# A minibinder for a bacterial Cro/CI family transcriptional regulator

Target, a Cro/CI family transcriptional regulator: MPIAVKLGVMMAERNVKSKDLAAYIGITEANLSLLKQGKVKGVRFETLEKICEFLDCEPGDILRIDRRGSSEQTD

Starting minibinder: MSAEELLRLIREMSNETFVRVLVLVYPEDAEAIEEFYREYLEALRRGSSEPEEFREFARDERRNLRRKVREGELGAIYEAIEEVLYQ

Predicted structure:
Amino acid sequence: MPIAVKLGVMMAERNVKSKDLAAYIGITEANLSLLKQGKVKGVRFETLEKICEFLDCEPGDILRIDRRGSSEQTD
Amino acid sequence: MSAEELLRLIREMSNETFVRVLVLVYPEDAEAIEEFYREYLEALRRGSSEPEEFREFARDERRNLRRKVREGELGAIYEAIEEVLYQ
Repeated sequence: MPIAVKLGVMMAERNVKSKDLAAYIGITEANLSLLKQGKVKGVRFETLEKICEFLDCEPGDILRIDRRGSSEQTD
Repeated sequence: MSAEELLRLIREMSNETFVRVLVLVYPEDAEAIEEFYREYLEALRRGSSEPEEFREFARDERRNLRRKVREGELGAIYEAIEEVLYQ
């Protein structure tokens, strides 16, 4: 999977409940649960902005590229 | 069917039955939920450890639906369970 979603980790670190976050950003709890598991096709910039506002984080804290290139190239 | 019976059924039903209920409760998310469950079944068939991702998702959603039942939001949940289990 090329995109790793770290939303669940961030929610745990901020002690944020799914009910509260889903309500803030205006999506269903099921949709939020799917997002936490990376089972959505995309996230609107508006939604990402609201998530980051609520969690006090940056988009890069939520979404990571799965980099298949190795950092061990020189060895 | 009483709220107490609904709470028991949501906790105890199989993941297969639960997915059928869940897609009726959240029709806008049905395709993604069904695809996730299909991936889970494929992982099981291939003999790998059951994917924790789907188990976590299902656990969270059972908790969410049971909370809604406790809060009195029975309608769509009751109808979905009745459709899946009794029709």

All structures here were computed, and their effects on binding are predictions that no experiment has checked.

## Binder side chains around the target's Leu34, Gln37 and Lys39

The first candidate carried methionine in place of Phe36 and was expected to reduce affinity sharply relative to the reference, the best design so far and at this point the starting sequence. Phe36, on the binder's third helix, had rested against the target's Gln37 and Lys39. With methionine, the binder could not be placed reliably on the target. A flat, rigid ring may support those long target side chains better than a flexible chain can.

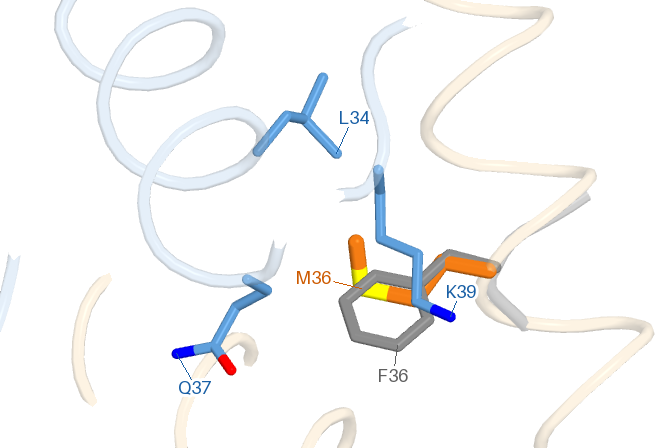
Methionine in place of Phe36, overlaid on the earlier design's pose near target Leu34, Gln37 and Lys39, with the old side chain gray, the new one orange and target residues blue. In every panel, a dashed line is a polar contact in that particular model; the discussion ignores those that don't recur across predictions.

Aspartate in place of Glu53, together with lysine in place of Glu71, was expected to reduce affinity. These glutamates on the fourth helix had formed salt bridges with the target's Lys39 and Lys19, respectively. Aspartate shortens the reach of one charge, while lysine reverses the other and could repel Lys19. The modeled arrangement was uncertain, and the two effects could not be separated.

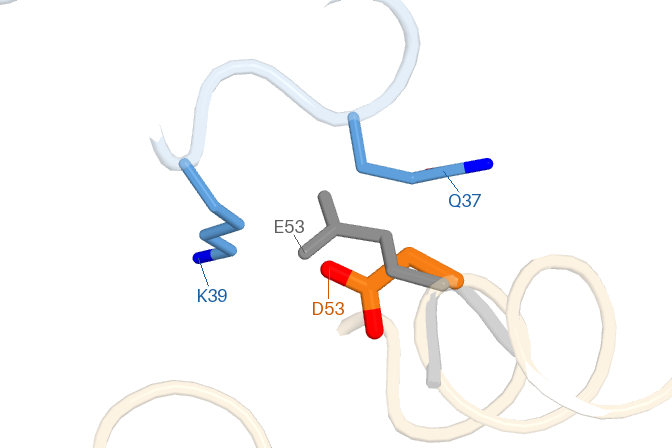
Aspartate in place of Glu53, with target Gln37 and Lys39.

Phenylalanine in place of Glu53 was expected to reduce affinity. It removed the charge that had paired with the target's Lys39, and no dependable complex emerged. Either the missing charge or the ring's bulk could have been responsible.

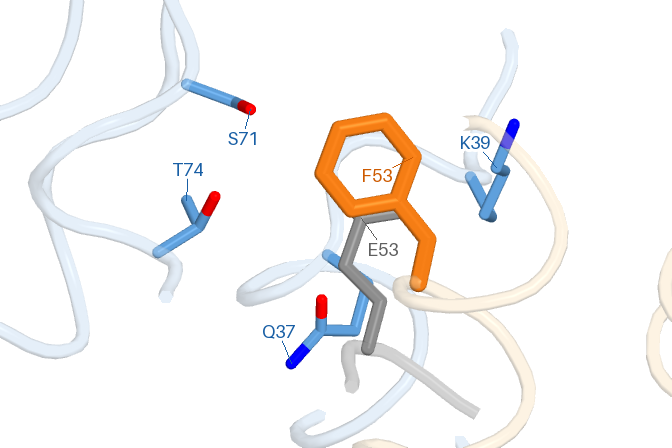
Phenylalanine in place of Glu53, with target Gln37, Lys39, Ser71 and Thr74.

A large reduction in affinity was expected from tyrosine in place of Phe57. The original ring, on the fourth helix, had lain against the target's Ser33 and Leu34, whereas the variant had no well-defined binding position. Tyrosine adds only a hydroxyl, which suggested that this spot lacked either the room or a hydrogen-bonding partner for it.

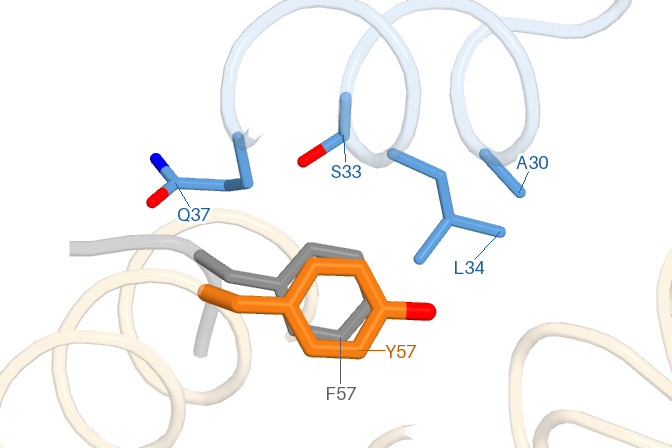
Tyrosine in place of Phe57, with target Ala30, Ser33, Leu34 and Gln37.

Alanine in place of Glu53 was expected to enhance affinity, and this candidate became the reference. The salt bridge to the target's Lys39 disappeared, leaving only a faint contact with Gln37. That bridge was evidently dispensable, perhaps because the binder's Glu39 also paired with Lys39. In hindsight, bulk looked like the likelier problem with phenylalanine. The contacts did not explain the gain, although alanine's small size and preference for helices may have helped.

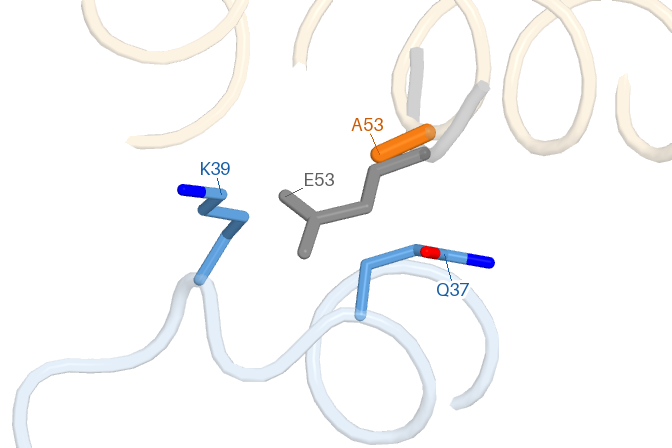
Alanine in place of Glu53, with target Gln37 and Lys39.

## The fourth helix opposite the target's Glu29 and Lys19

With leucine in place of Asn64, affinity was expected to fall steeply. The binder's asparagine had both touched and hydrogen-bonded to the target's Glu29. Leucine is similar in size but offers a carboxylate no polar partner, a plausible reason why the complex could no longer be modeled with confidence.

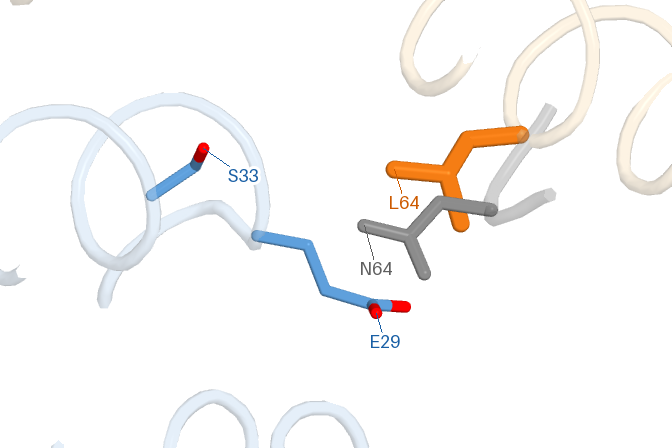
Leucine in place of Asn64, with target Glu29 and Ser33.

Isoleucine in place of Glu71 was expected to reduce affinity greatly. The glutamate had formed a salt bridge with the target's Lys19, while isoleucine made no lasting contact with the target. The binder's Arg67 also lay close to Lys19, so Glu71 may have been offsetting repulsion between those positive charges. Unlike the bridge from position 53, this one appeared to matter.

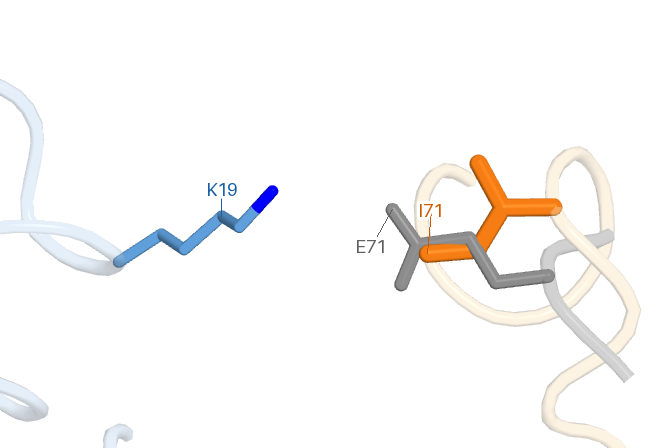
Isoleucine in place of Glu71, with target Lys19.

## The third and fourth helices across the binding face

The next candidate combined tyrosine in place of Phe57 with tyrosine in place of Glu71, and a large drop in affinity was expected. It altered the ring beside the target's Ser33 and Leu34 and removed the charge facing Lys19, leaving the binder's placement in doubt. Tyrosine at 57 had already been damaging alone, so little could be learned about tyrosine at 71.

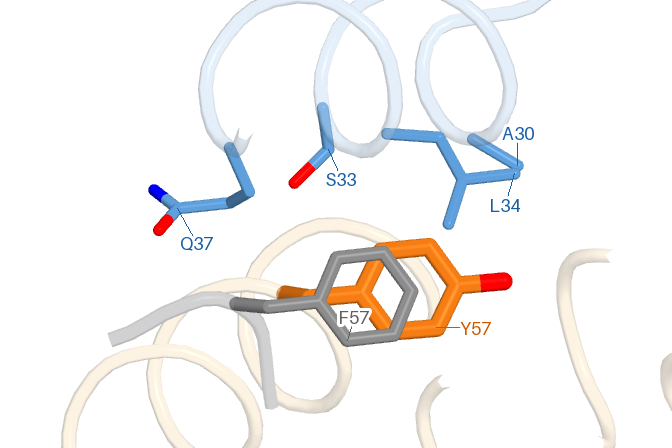
Tyrosine in place of Phe57, with target Ala30, Ser33, Leu34 and Gln37.

Leucine in place of Phe36 was expected to reduce affinity substantially. Where the ring had met the target's Gln37 and Lys39, the branched side chain gave no trustworthy model of the interface. Taken with the methionine result, this suggested that hydrophobicity alone was insufficient and that the ring's breadth or flatness counted.

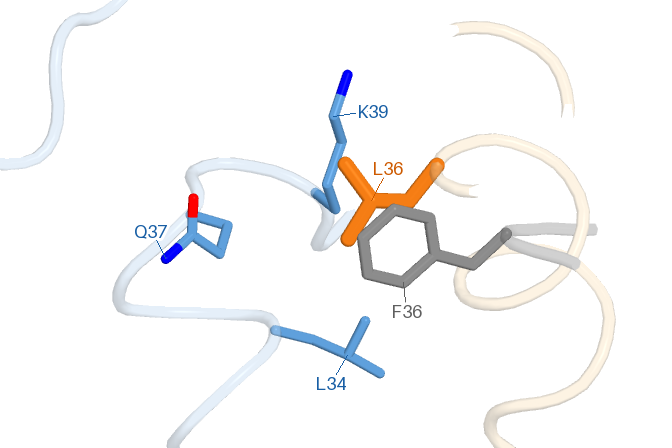
Leucine in place of Phe36, with target Leu34, Gln37 and Lys39.

Glutamine in place of Ala32, alanine in place of Pro51 and arginine in place of Lys68 were together expected to enhance affinity, and all three entered the reference. Ala32, on the third helix, had only grazed the target's Leu34 and Lys39, but the longer glutamine reached the backbone of Lys41 and formed a hydrogen bond. Position 51 stayed clear of the target, so any effect there probably came through the binder's own fourth helix.

There were losses too. Lys68 had formed a salt bridge with the target's Glu29, which arginine merely brushed, and the binder's Asp29 lost contact with target Leu34. The new hydrogen bond was a plausible source of the gain, but no candidate tested it alone.

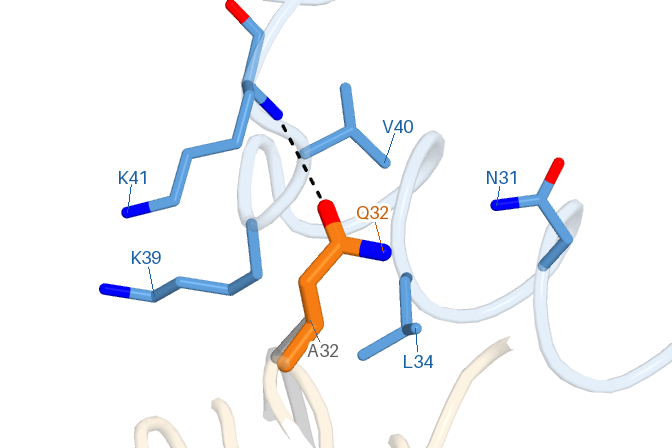
Glutamine in place of Ala32, with target Asn31, Leu34, Lys39, Val40 and Lys41.

Affinity was expected to decline markedly with tyrosine in place of Glu56, alanine in place of Phe57 and aspartate in place of Asn64. Glu56 had made only marginal contact with the target's Gln37, but Phe57 had covered Ser33 and Leu34, and Asn64 had hydrogen-bonded to Glu29. The variant's position on the target was unresolved. Removing the ring and setting a negative charge beside Glu29 were both credible causes, and the added tyrosine could not be judged separately.

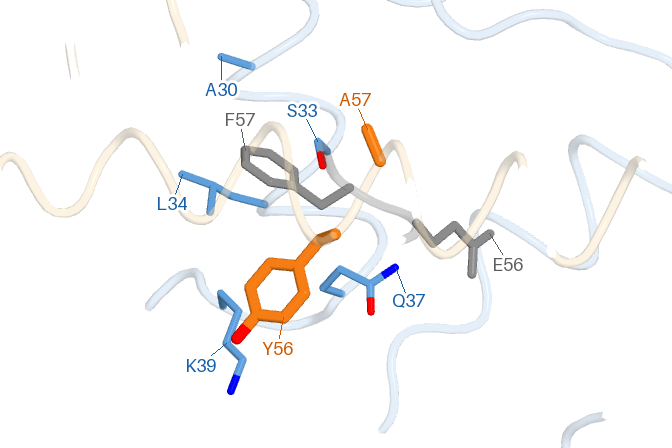
Alanine in place of Phe57 and tyrosine in place of Glu56, with target Ala30, Ser33, Leu34, Gln37 and Lys39.

Lysine in place of Glu39, paired with proline in place of Ala53, was expected to reduce affinity severely. At binder position 39, on the third helix, a salt bridge with the target's Lys39 gave way to two positive charges close together. Proline kept alanine's light contact with target Gln37, but it lacks the backbone NH that helices use for hydrogen bonding. Repulsion, helix distortion or both could have accounted for the result.

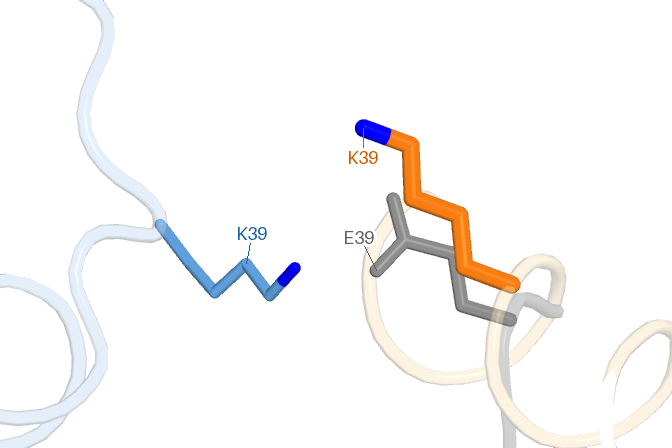
Lysine in place of Glu39, with target Lys39.

## Around the target's Glu29, Ala30 and Ser33

A candidate with aspartate in place of Ala3, glutamine in place of Glu61 and glutamine in place of Arg68 was expected to reduce affinity. Position 3, on the first helix, remained away from the target. Gln61 kept the glutamate's hydrogen bond to target Ser33 and its contact with Ala30, but fitted less closely against Ser33. Gln68 only skimmed target Glu29, as arginine had, and lacked the positive charge. These modest differences did not single out a cause.

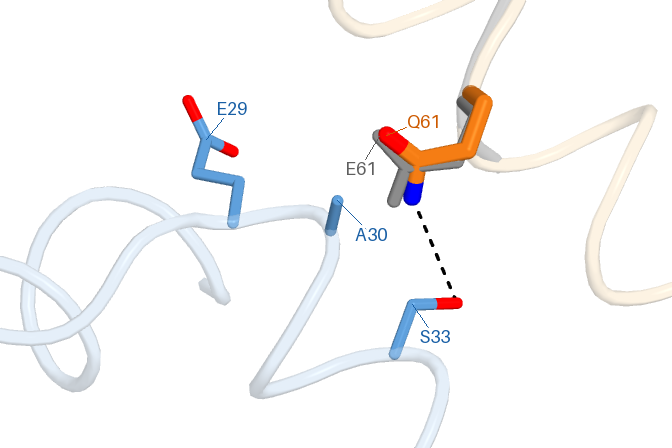
Glutamine in place of Glu61, with target Glu29, Ala30 and Ser33.

On its own, methionine in place of Arg68 was expected to reduce affinity. It made fuller contact with the target's Glu29 than arginine had, so more contact did not mean a better design. Both neutral replacements at this position were consistent with a useful attraction between a positive side chain and Glu29, even without a direct salt bridge.

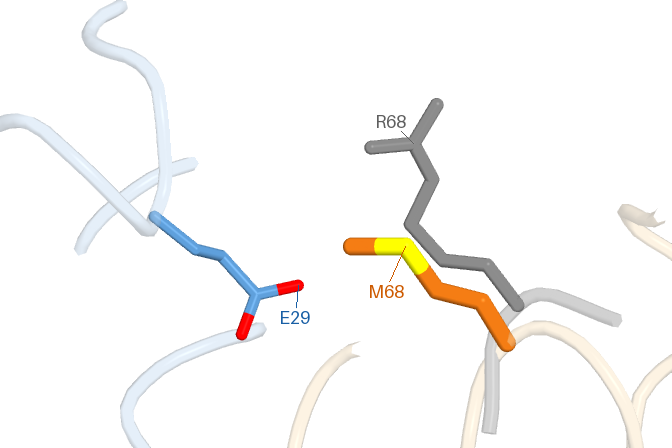
Methionine in place of Arg68, with target Glu29.

Asparagine in place of Glu61 and alanine in place of Glu79 were expected to enhance affinity greatly, making this candidate the reference. Asn61 retained the hydrogen bond to the target's Ser33 while giving up the glutamate's broader contact with Ala30 and Ser33. The binder's Asp60 gained its own hydrogen bond to Ser33, and Asn64 lost the one to target Glu29. Position 79, on the fifth helix, had no persistent target contact before or after.

The shorter side chain may have let the fourth helix settle more favorably against Ser33. Charge removal at 61 seemed an incomplete explanation, since the candidate with glutamine there had fared worse, albeit with other mutations. A contribution from Ala79 could not be excluded.

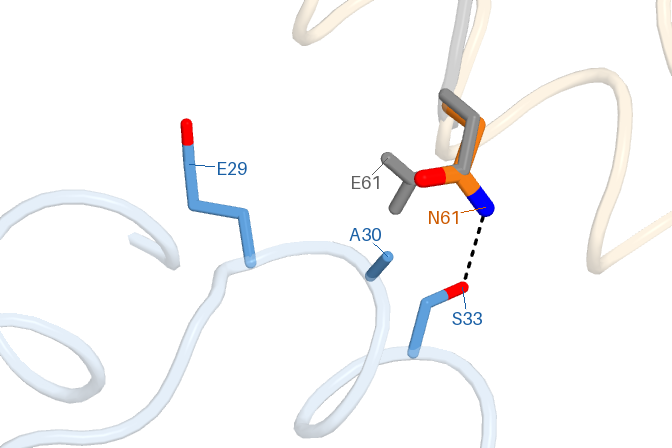
Asparagine in place of Glu61, with target Glu29, Ala30 and Ser33.

Phenylalanine in place of Ile33, methionine in place of Asn61 and serine in place of Glu71 were expected to reduce affinity by a wide margin. The new ring on the third helix pressed against the target's Ala30 and Leu34, which isoleucine had by then touched only lightly. Met61 met Ala30 but could not keep the hydrogen bond to Ser33, and Ser71 lost the salt bridge to Lys19.

Elsewhere, the binder's Asp29 regained contact with Leu34 and Asn64 regained its hydrogen bond to Glu29, but binder Tyr26, Glu28 and Asp29 all lost their interactions with target Thr28. The lost polar interactions seemed to outweigh the added nonpolar contact, though no single mutation could be blamed.

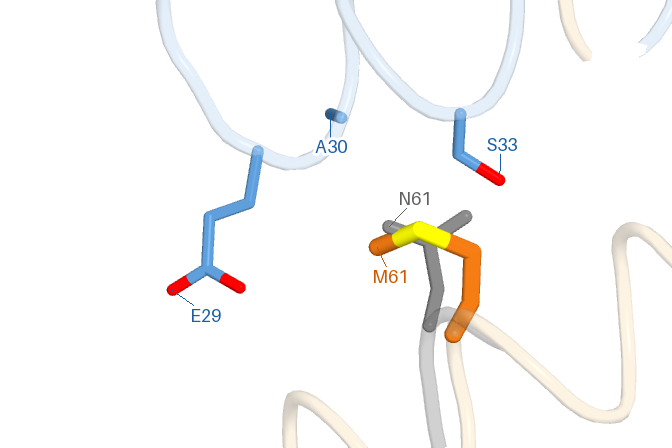
Methionine in place of Asn61, with target Glu29, Ala30 and Ser33.

## The whole interface

The best design carried Gln32, Ala51, Ala53, Asn61, Arg68 and Ala79. It was expected to enhance affinity greatly over the starting sequence, and its interface was modeled with confidence.

Final minibinder: MSAEELLRLIREMSNETFVRVLVLVYPEDAEQIEEFYREYLEALRRGSSEAEAFREFARDNRRNLRRRVREGELGAIYAAIEEVLYQ

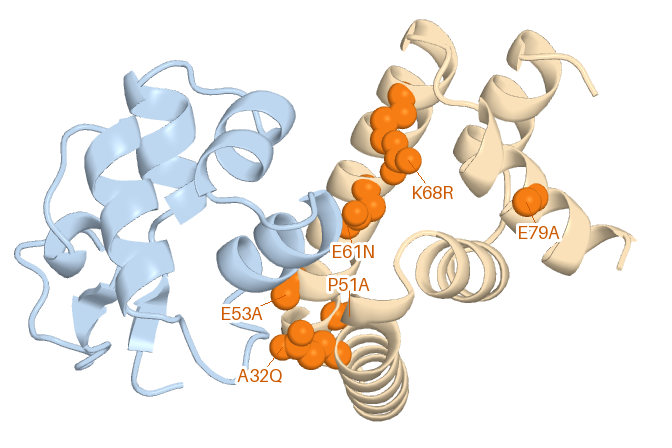
The final complex, with the target pale blue, the binder pale orange and side chains that differ from the start as orange spheres.

The predictions favored phenylalanine at two binder positions: 36, against the target's Leu34, Gln37 and Lys39, and 57, against Ser33 and Leu34. Around these rings they favored complementary charges, with Glu71 facing target Lys19 and a positive side chain at 68 near target Glu29. The final model also paired binder Glu35 with Lys41, Glu39 with Lys39, Asp60 with Lys36 and Arg67 with Glu29, though none of these was tested in isolation.

Short polar side chains suited the remaining fourth-helix contacts, with Asp60 and Asn61 hydrogen-bonding to target Ser33 and Asn64 lying against Glu29. A small alanine was preferred at 53. Binder Tyr26, Glu28 and Asp29, never mutated, held the target's Thr28 region, while Gln32 ended up against Leu34 without its earlier backbone hydrogen bond.

The predictions argued against aliphatic replacements at 36, tyrosine at 57, a bulky ring at 53 and nonpolar side chains at 64, 68 or 71. Positive charges facing the target's lysines and proline at 53 also looked unfavorable, although those appeared only alongside other mutations.